# Designing a minibinder against a dinitrogenase iron-molybdenum cofactor biosynthesis domain

The target is a bacterial dinitrogenase iron-molybdenum cofactor biosynthesis domain-containing protein.

Target sequence: MIIAVSSKGSDLDSLVDERFGRANYFMIYDTDTDRFEALDNNVNAKSSQGVGVKAVEFLSGKNIDLVISGNFGPQAFSALTTADIKSALWSKGKVSEAIELARNDKLEYCTQANVGGHW

Starting binder sequence: MSERERLEAEIREMFRIIERLLGEGGLDVEHLRQQLAIVRKLPNLEKKKRQGENLYAKVMEAKAAQ

The two are predicted to dock like this:
Amino acid sequence: MIIAVSSKGSDLDSLVDERFGRANYFMIYDTDTDRFEALDNNVNAKSSQGVGVKAVEFLSGKNIDLVISGNFGPQAFSALTTADIKSALWSKGKVSEAIELARNDKLEYCTQANVGGHW
Amino acid sequence: MSERERLEAEIREMFRIIERLLGEGGLDVEHLRQQLAIVRKLPNLEKKKRQGENLYAKVMEAKAAQ
């Protein structure tokens, strides 16, 4: 399973960034090989509009199965559905902790956008 | 022609049709074009075809509602 986590930094000890489209990095982790990479999202994160959809477009070429963040807006969630990427809400700690929760099937998958006014 | 080449050709033709329908106007094409850009980047051909078919259906439903 290939997991993307919105991240404030470029390593597994970085904090999860609750903002999906405006995160500085996406940490890509392969649970089968335990390999990871950091994708720099800073150019997209500074865009004035459409950052969530652009983030999904950025991820869609990476064979992502699951994305973990704190919030998904309606357009971002629609784009994730189009890319066939599952989504989960969790941003309470480190990227490594988010990955462990996913590995142990402890995350609840979203069935709709997070409508709490986050993006 | 191989199975892979046949699938790639089907996907290309489907995208050409979606592009033409989006170019005819009367739709909120920005959102639908962004979805097409996402589908084009999918590396798995079977997933790309399935998601392209879903997008085609969305475009047809939107045009029928006009």

All structures and binding outcomes described here are computed predictions, and none has been measured experimentally.

## 1. P43R

The replacement P43R is predicted to be harmful relative to the starting design, which serves as the first reference. The binder's P43 lies in the loop between its second and third helices and rests against G61 and N63 in a target loop. With arginine there, the complex cannot be modelled reliably. Proline restricts the backbone and offers a compact surface, so a long, flexible, charged side chain may cost both loop shape and fit.

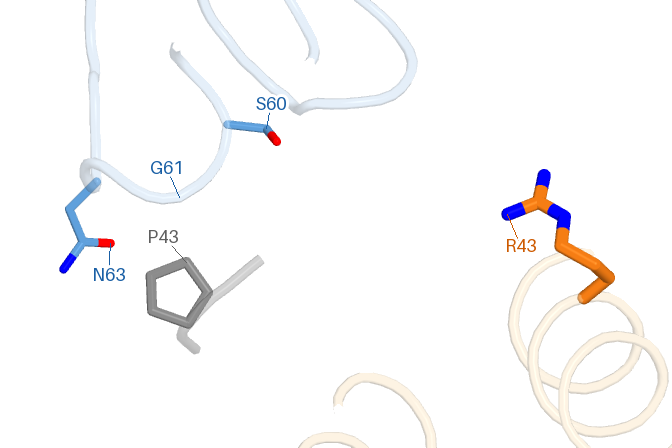
P43R is overlaid on the reference pose near S60, G61 and N63, with the old side chain in gray, the new one in orange and target residues in blue. Each close-up shows one of several predicted models, with close polar atoms joined by dashes; the text follows the consensus of the predictions, so the two can differ.

## 2. L42F and Q51H

With L42F and Q51H together, predicted affinity is essentially unchanged. In the reference, the binder's loop residue L42 touches the target's A83, while Q51 in helix 3 lies against the target's T82 and hydrogen bonds to the backbone of T81 and T82. The placement of this variant is uncertain, so its contacts cannot explain why two aromatic rings appear harmless. Neither replacement is kept.

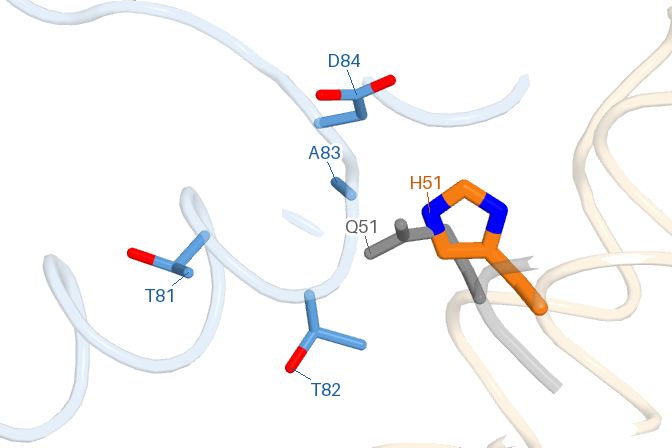
Q51H is shown with target residues T81, T82, A83 and D84.

## 3. A37T and I38T

Predicted affinity decreases when A37T and I38T are made in helix 2. The binder's A37 only grazes the target's E57, but I38 reaches across two target helices, meeting V56 and E57 on one and A79, T82 and A83 on the other. No dependable binding mode emerges for the variant. Threonine is smaller and more polar than isoleucine and would probably fill this largely nonpolar patch less well, although the two replacements cannot be judged separately.

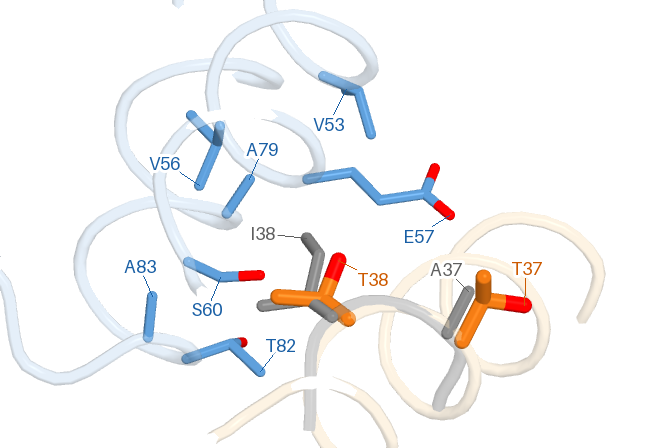
A37T and I38T are overlaid on the reference pose, facing target residues that include V56, E57, A79, T82 and A83.

## 4. K41H

K41H, on its own, gives a lower predicted affinity. The binder's K41, at the end of helix 2, lies along the target's E57, and the histidine variant has no well-defined position on the target. Lysine suits an acidic neighbor because it carries a positive charge on a long, adaptable chain. Histidine is shorter and mostly uncharged at neutral pH, which may account for the loss.

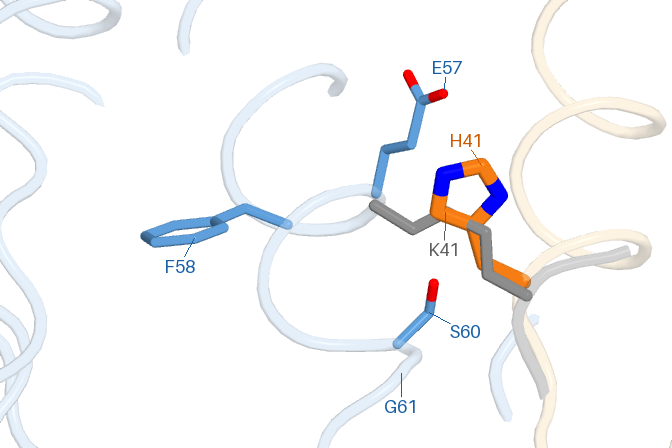
K41H appears beside the target's E57, F58, S60 and G61.

## 5. L42Y and K47Y

The pair L42Y and K47Y is predicted to be harmful. In the reference, the binder's L42 meets the target's A83, and K47 in helix 3 leans on the neighboring D84. How the variant would dock is unclear. It brings two bulky rings to adjacent target residues and removes a positive charge beside an aspartate, and either change could be responsible.

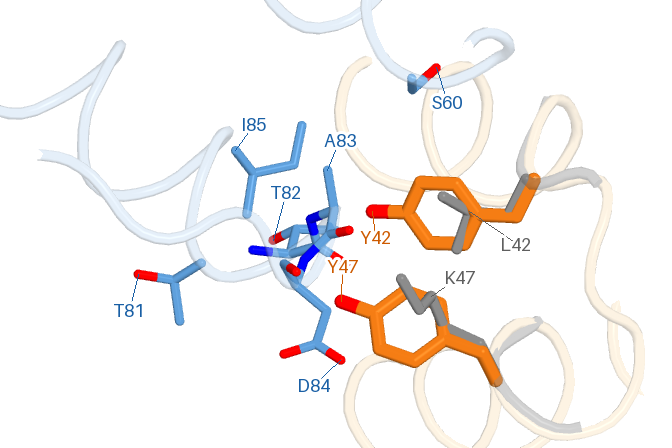
L42Y and K47Y are superimposed on the reference pose near target residues S60, T82, A83 and D84.

## 6. H31P and V39D

Combining H31P with V39D lowers predicted affinity. Both positions belong to the binder's helix 2, where H31 has no persistent contact with the target and V39 just brushes the target's T82. The variant yields no trustworthy complex, and such marginal contacts explain little. The damage may lie within the binder, since proline interrupts helical hydrogen bonding and aspartate is a poor substitute for a nonpolar helix residue.

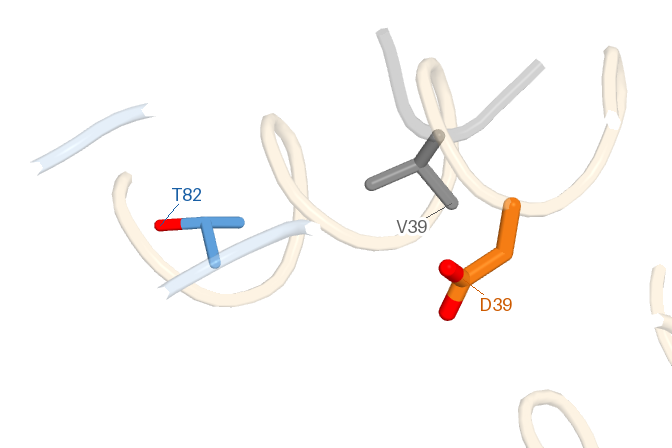
V39D is drawn next to the target's T82.

## 7. Q35H

The replacement Q35H is predicted to be helpful, and this variant becomes the reference. The binder's Q35, in helix 2, hydrogen bonds to the target's S78 and T82 and also rests on T82. Histidine keeps both interactions with T82, but lies against S78 instead of hydrogen bonding to it. A flat, fairly rigid ring that can still form a hydrogen bond seems to suit these small hydroxyl-bearing residues better than a flexible amide does.

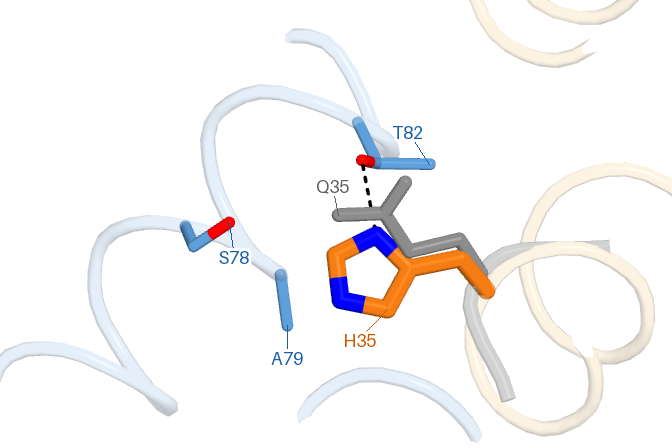
Q35H is shown facing S78, A79 and T82 of the target.

## 8. P43K and K58A

Predicted affinity falls sharply with P43K and K58A. In the current reference, the binder's P43 sits against the target's G61, and K58 in helix 3 makes only glancing contact with the target's T82. The variant cannot be placed with confidence. Its result echoes P43R, again exchanging the loop proline for a long, basic side chain, but the shortening of K58 may contribute too.

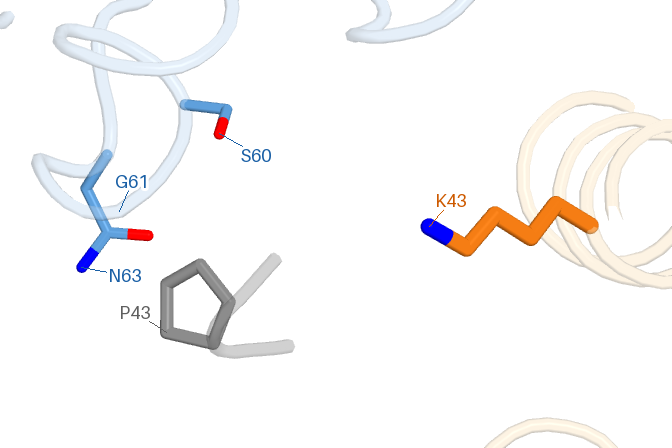
P43K is laid onto the reference pose beside target residues S60, G61 and N63.

## 9. K41E

Reversing a charge with K41E decreases predicted affinity. The binder's K41 runs along the target's E57 and hydrogen bonds to its backbone. Glutamate gives up both interactions and touches the target's S60 instead. Repulsion between the two glutamates is a plausible cause. Taken with K41H, this suggests that the position needs the charge and reach of lysine.

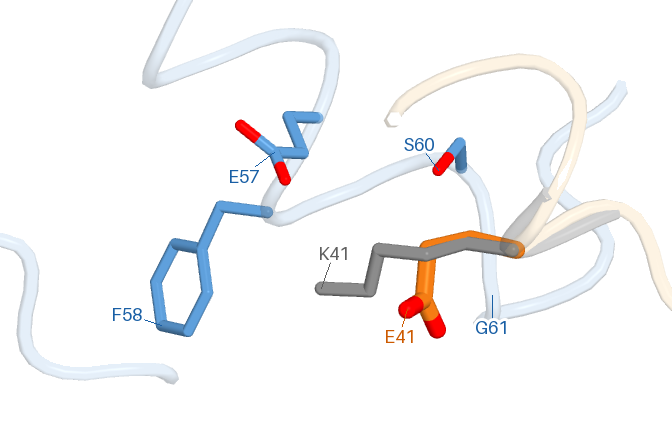
K41E is seen with the target's E57, F58, S60 and G61.

## 10. K47N

The single replacement K47N is predicted to be very harmful. The binder's K47 contacts the target's D84 in the reference, whereas the asparagine variant settles into no reliable arrangement. Asparagine is polar, but short and neutral. Because nothing else changes, the loss can be assigned to this position, and it probably reflects the value of a long, positive side chain near the target's acidic loop residues.

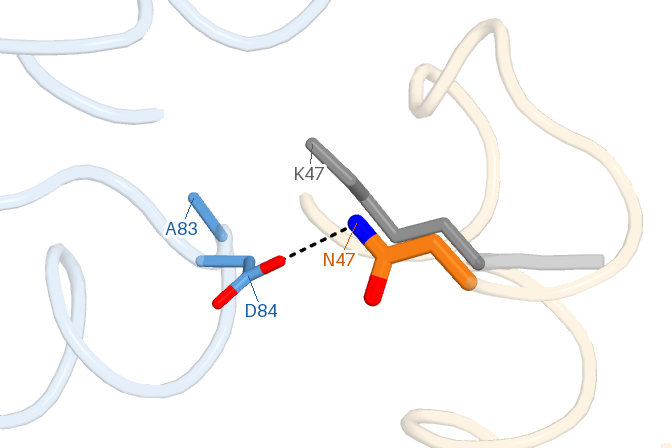
K47N is shown near target residues A83 and D84.

## 11. A37I and Q51A

With A37I and Q51A, predicted affinity increases greatly, and both replacements enter the reference. The binder's I37 lies against the target's E57, as alanine did. At binder position 51, alanine abandons the glutamine's contact with T82 and its hydrogen bonds to the T81 and T82 backbone, and sits against the target's A83.

The interface also changes elsewhere. The binder's K41 gains a salt bridge to the target's E57, and K47 gains both a salt bridge to D65 and a hydrogen bond to the backbone of I64. Meanwhile, the binder's I38 loses a backbone hydrogen bond with the target's S60 and its contacts with A79 and T82. The binder appears to settle differently, with better charge pairing. A smaller residue 51 could permit that shift, but neither replacement is tested alone.

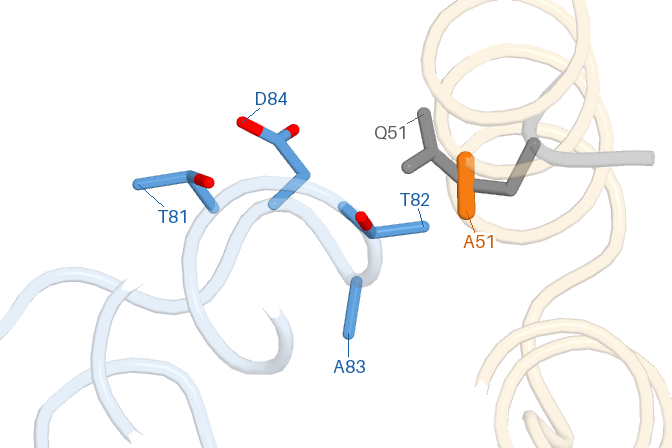
Q51A is drawn with T81, T82, A83 and D84 of the target.

## 12. K41V and L55Y

A much lower predicted affinity follows from K41V and L55Y. The binder's K41 now forms a salt bridge with the target's E57, and L55 in helix 3 rests on the target's T82. The variant's binding mode is unresolved. Valine cannot pair with a carboxylate, in keeping with the earlier losses at position 41, while tyrosine may be too large for the space beside T82.

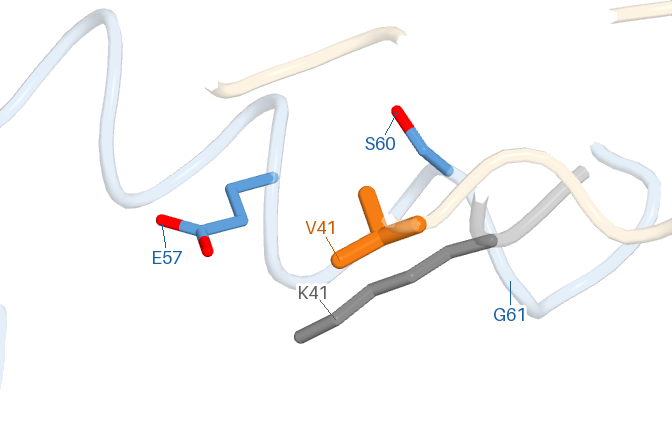
K41V appears alongside target residues E57, S60 and G61.

## 13. I37R and P43I

Together, I37R and P43I are predicted to be strongly harmful. In the reference, the binder's I37 touches the target's E57, and P43 meets G61 and N63. No convincing complex is obtained for the variant. Arginine could in principle pair with E57, but any such benefit is not evident here. Losses now accompany both charged and nonpolar substitutes for P43, which points toward proline's backbone constraint, although I37R may share the blame.

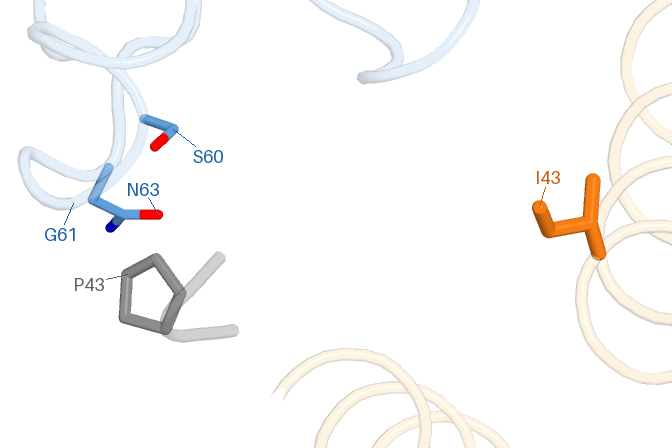
P43I is overlaid on the reference pose by the target's S60, G61 and N63.

## 14. K41N and K47D

Predicted affinity drops steeply when K41N is combined with K47D. The binder's K41 pairs with the target's E57, while K47 pairs with D65, hydrogen bonds to the I64 backbone and touches D84. Where the variant would sit is uncertain. Neither new residue can maintain these salt bridges, and D47 would bring a negative charge toward the target's aspartates. This agrees with the single replacements of each lysine.

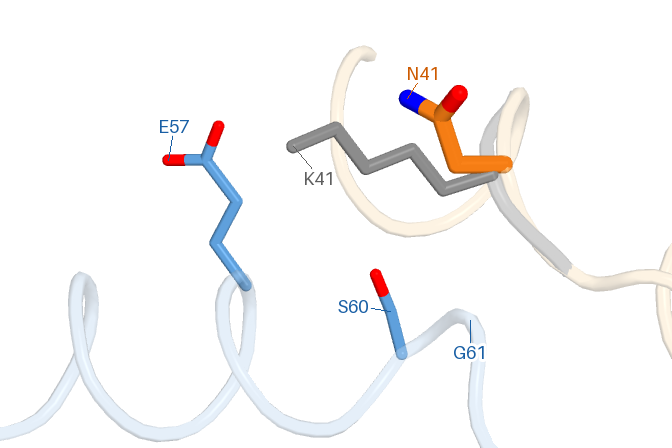
K41N is shown with E57, S60 and G61 on the target.

## 15. G23A and D28G

Predicted affinity is higher with G23A and D28G, and both are carried into the reference. Binder position 23 lies in helix 1 and position 28 in the following loop. Neither engages the target consistently before or after the change, so contacts do not explain the gain. Alanine favors a helix more than glycine does, and glycine can relieve strain in a turn, so either might improve the binder's own fold.

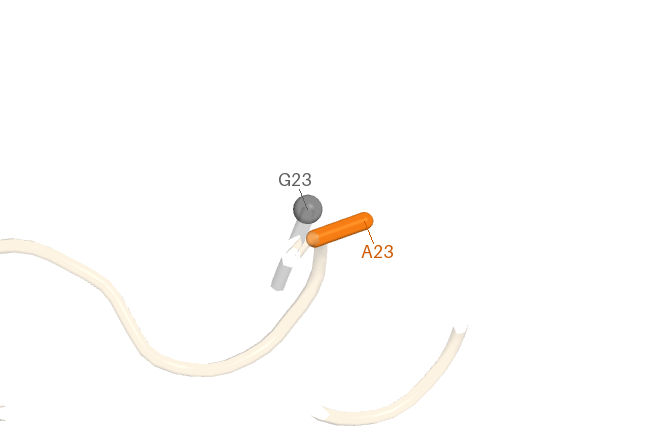
G23A is shown with no target residue close enough to be drawn.

## 16. R50H and A51G

The helix 3 replacements R50H and A51G cause a large decrease in predicted affinity. In the reference, the binder's R50 forms a salt bridge with the target's D84, and A51 nestles against A83. The variant lacks a credible docked structure. Histidine is unlikely to reproduce arginine's reach and charge, while glycine removes the contacting methyl group and tends to destabilize helices. Their individual effects remain unknown.

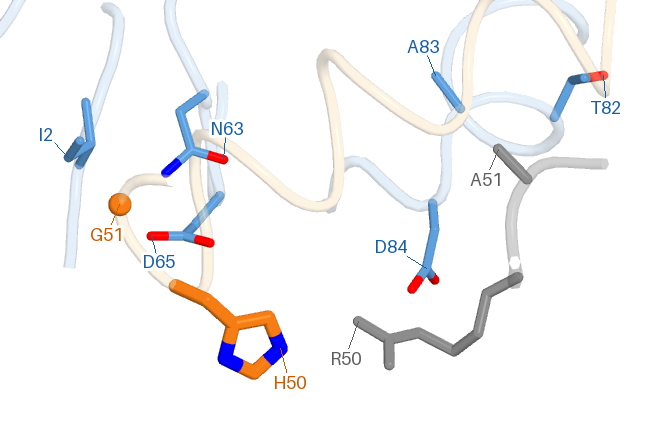
R50H and A51G are superimposed on the reference pose near target residues that include D65, T82, A83 and D84.

## 17. A51L

A51L alone makes predicted affinity far lower. Leucine retains the binder's contact with the target's A83 and extends to D84. However, the binder's K41 trades its salt bridge with the target's E57 for a hydrogen bond to that residue's backbone, and K47 loses its links to I64 and D65.

Much of the charge pairing that arrives with A37I and Q51A is thus undone, even though I37 remains. The likely reading is that a larger residue 51 prevents the binder from sitting where its lysines pair best.

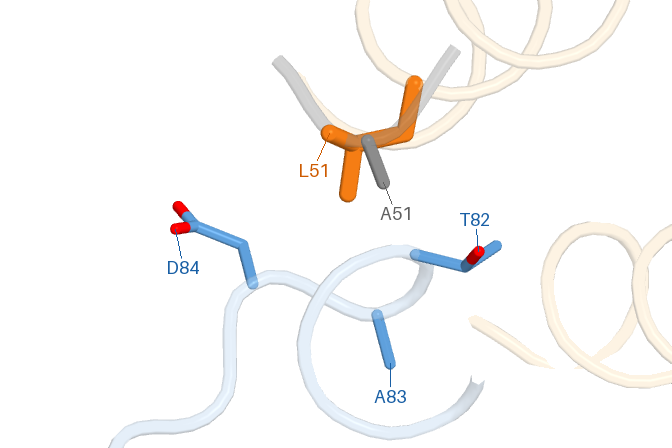
A51L is drawn facing the target's T82, A83 and D84.

## 18. R50E and L55K

Introducing R50E and L55K is predicted to be severely harmful. The binder's R50 pairs with the target's D84 in the reference, and L55 covers the target's T82. The variant's orientation cannot be established. Glutamate would set like charges against each other at D84, and lysine would put a charge where leucine offers a nonpolar surface. Both are plausible costs, and this pair does not distinguish them.

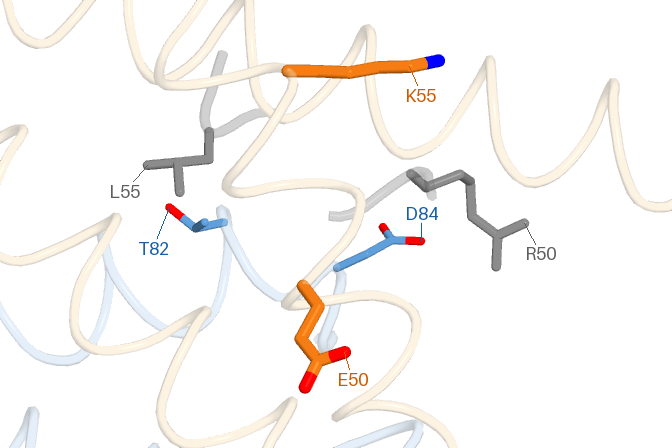
R50E and L55K are laid onto the reference pose beside target residues D84 and T82.

## 19. A51T and K58N

With A51T and K58N, predicted affinity is much lower. The binder's T51 still touches the target's A83. K58, which in this reference rests on the target's T82 and hydrogen bonds to S78 and T81, gives way to an asparagine with no lasting target contact.

The binder's K41 and K47 lose their salt bridges to the target's E57 and D65, and gain hydrogen bonds to the backbone of E57 and D84, respectively. The binder's N54 also loses its hydrogen bond to the target's T81 backbone. The resemblance to A51L suggests that even threonine is too bulky, though K58N may account for part of the decrease.

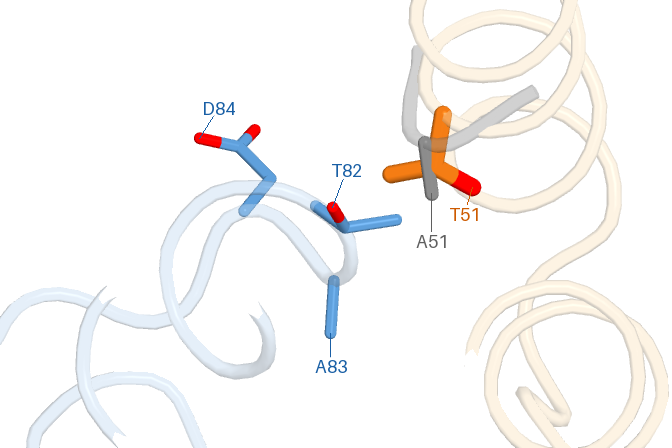
A51T appears with T82, A83 and D84 of the target.

## The final design

The best design is variant 15, which carries G23A, D28G, Q35H, A37I and Q51A. Its interface is modelled with confidence, and its predicted affinity is far higher than that of the starting design.

Final binder sequence: MSERERLEAEIREMFRIIERLLAEGGLGVEHLRQHLIIVRKLPNLEKKKRAGENLYAKVMEAKAAQ

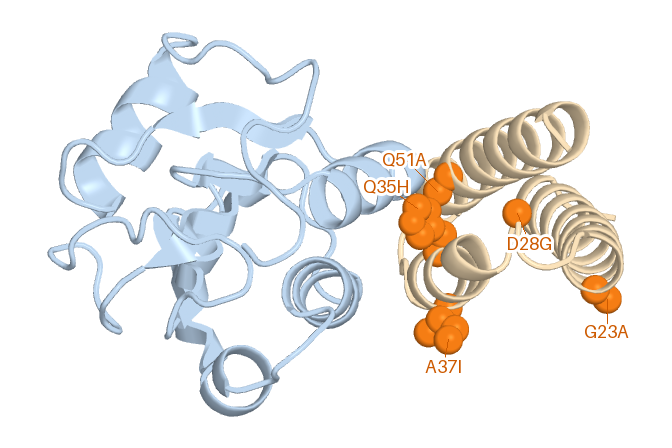
The final complex is shown with the target in pale blue, the binder in pale orange and the side chains that differ from the start as orange spheres.

## What the target wants from a binder

The predictions favor long, positive side chains facing the target's acidic residues: binder K41 with E57, K47 with D65, and R50 with D84. The evidence is clearest for the two lysines, since R50 is only replaced in pairs.

Along the target helix from S78 to A83, the favored binder residues are histidine at 35, which lies on S78, A79 and T82 and hydrogen bonds to T82, and alanine at 51, against A83. The binder's N54 and K58 add hydrogen bonds here, and L55 covers T82. On the other target helix, the binder's Q34 meets V53 and hydrogen bonds to E57, while nonpolar I37, I38 and L42 cover V56, E57 and S60 between them. Proline is favored at binder position 43, beside the target's G61 and N63.

The predictions argue against removing or reversing the positive charges, replacing the loop proline, or enlarging residue 51, where an added contact can come at the expense of salt bridges elsewhere. Paired replacements also caution against a polar residue at 38 and helix-disrupting residues in helices 2 and 3. Away from the interface, they favor A23 together with G28, possibly for the sake of the binder's own fold.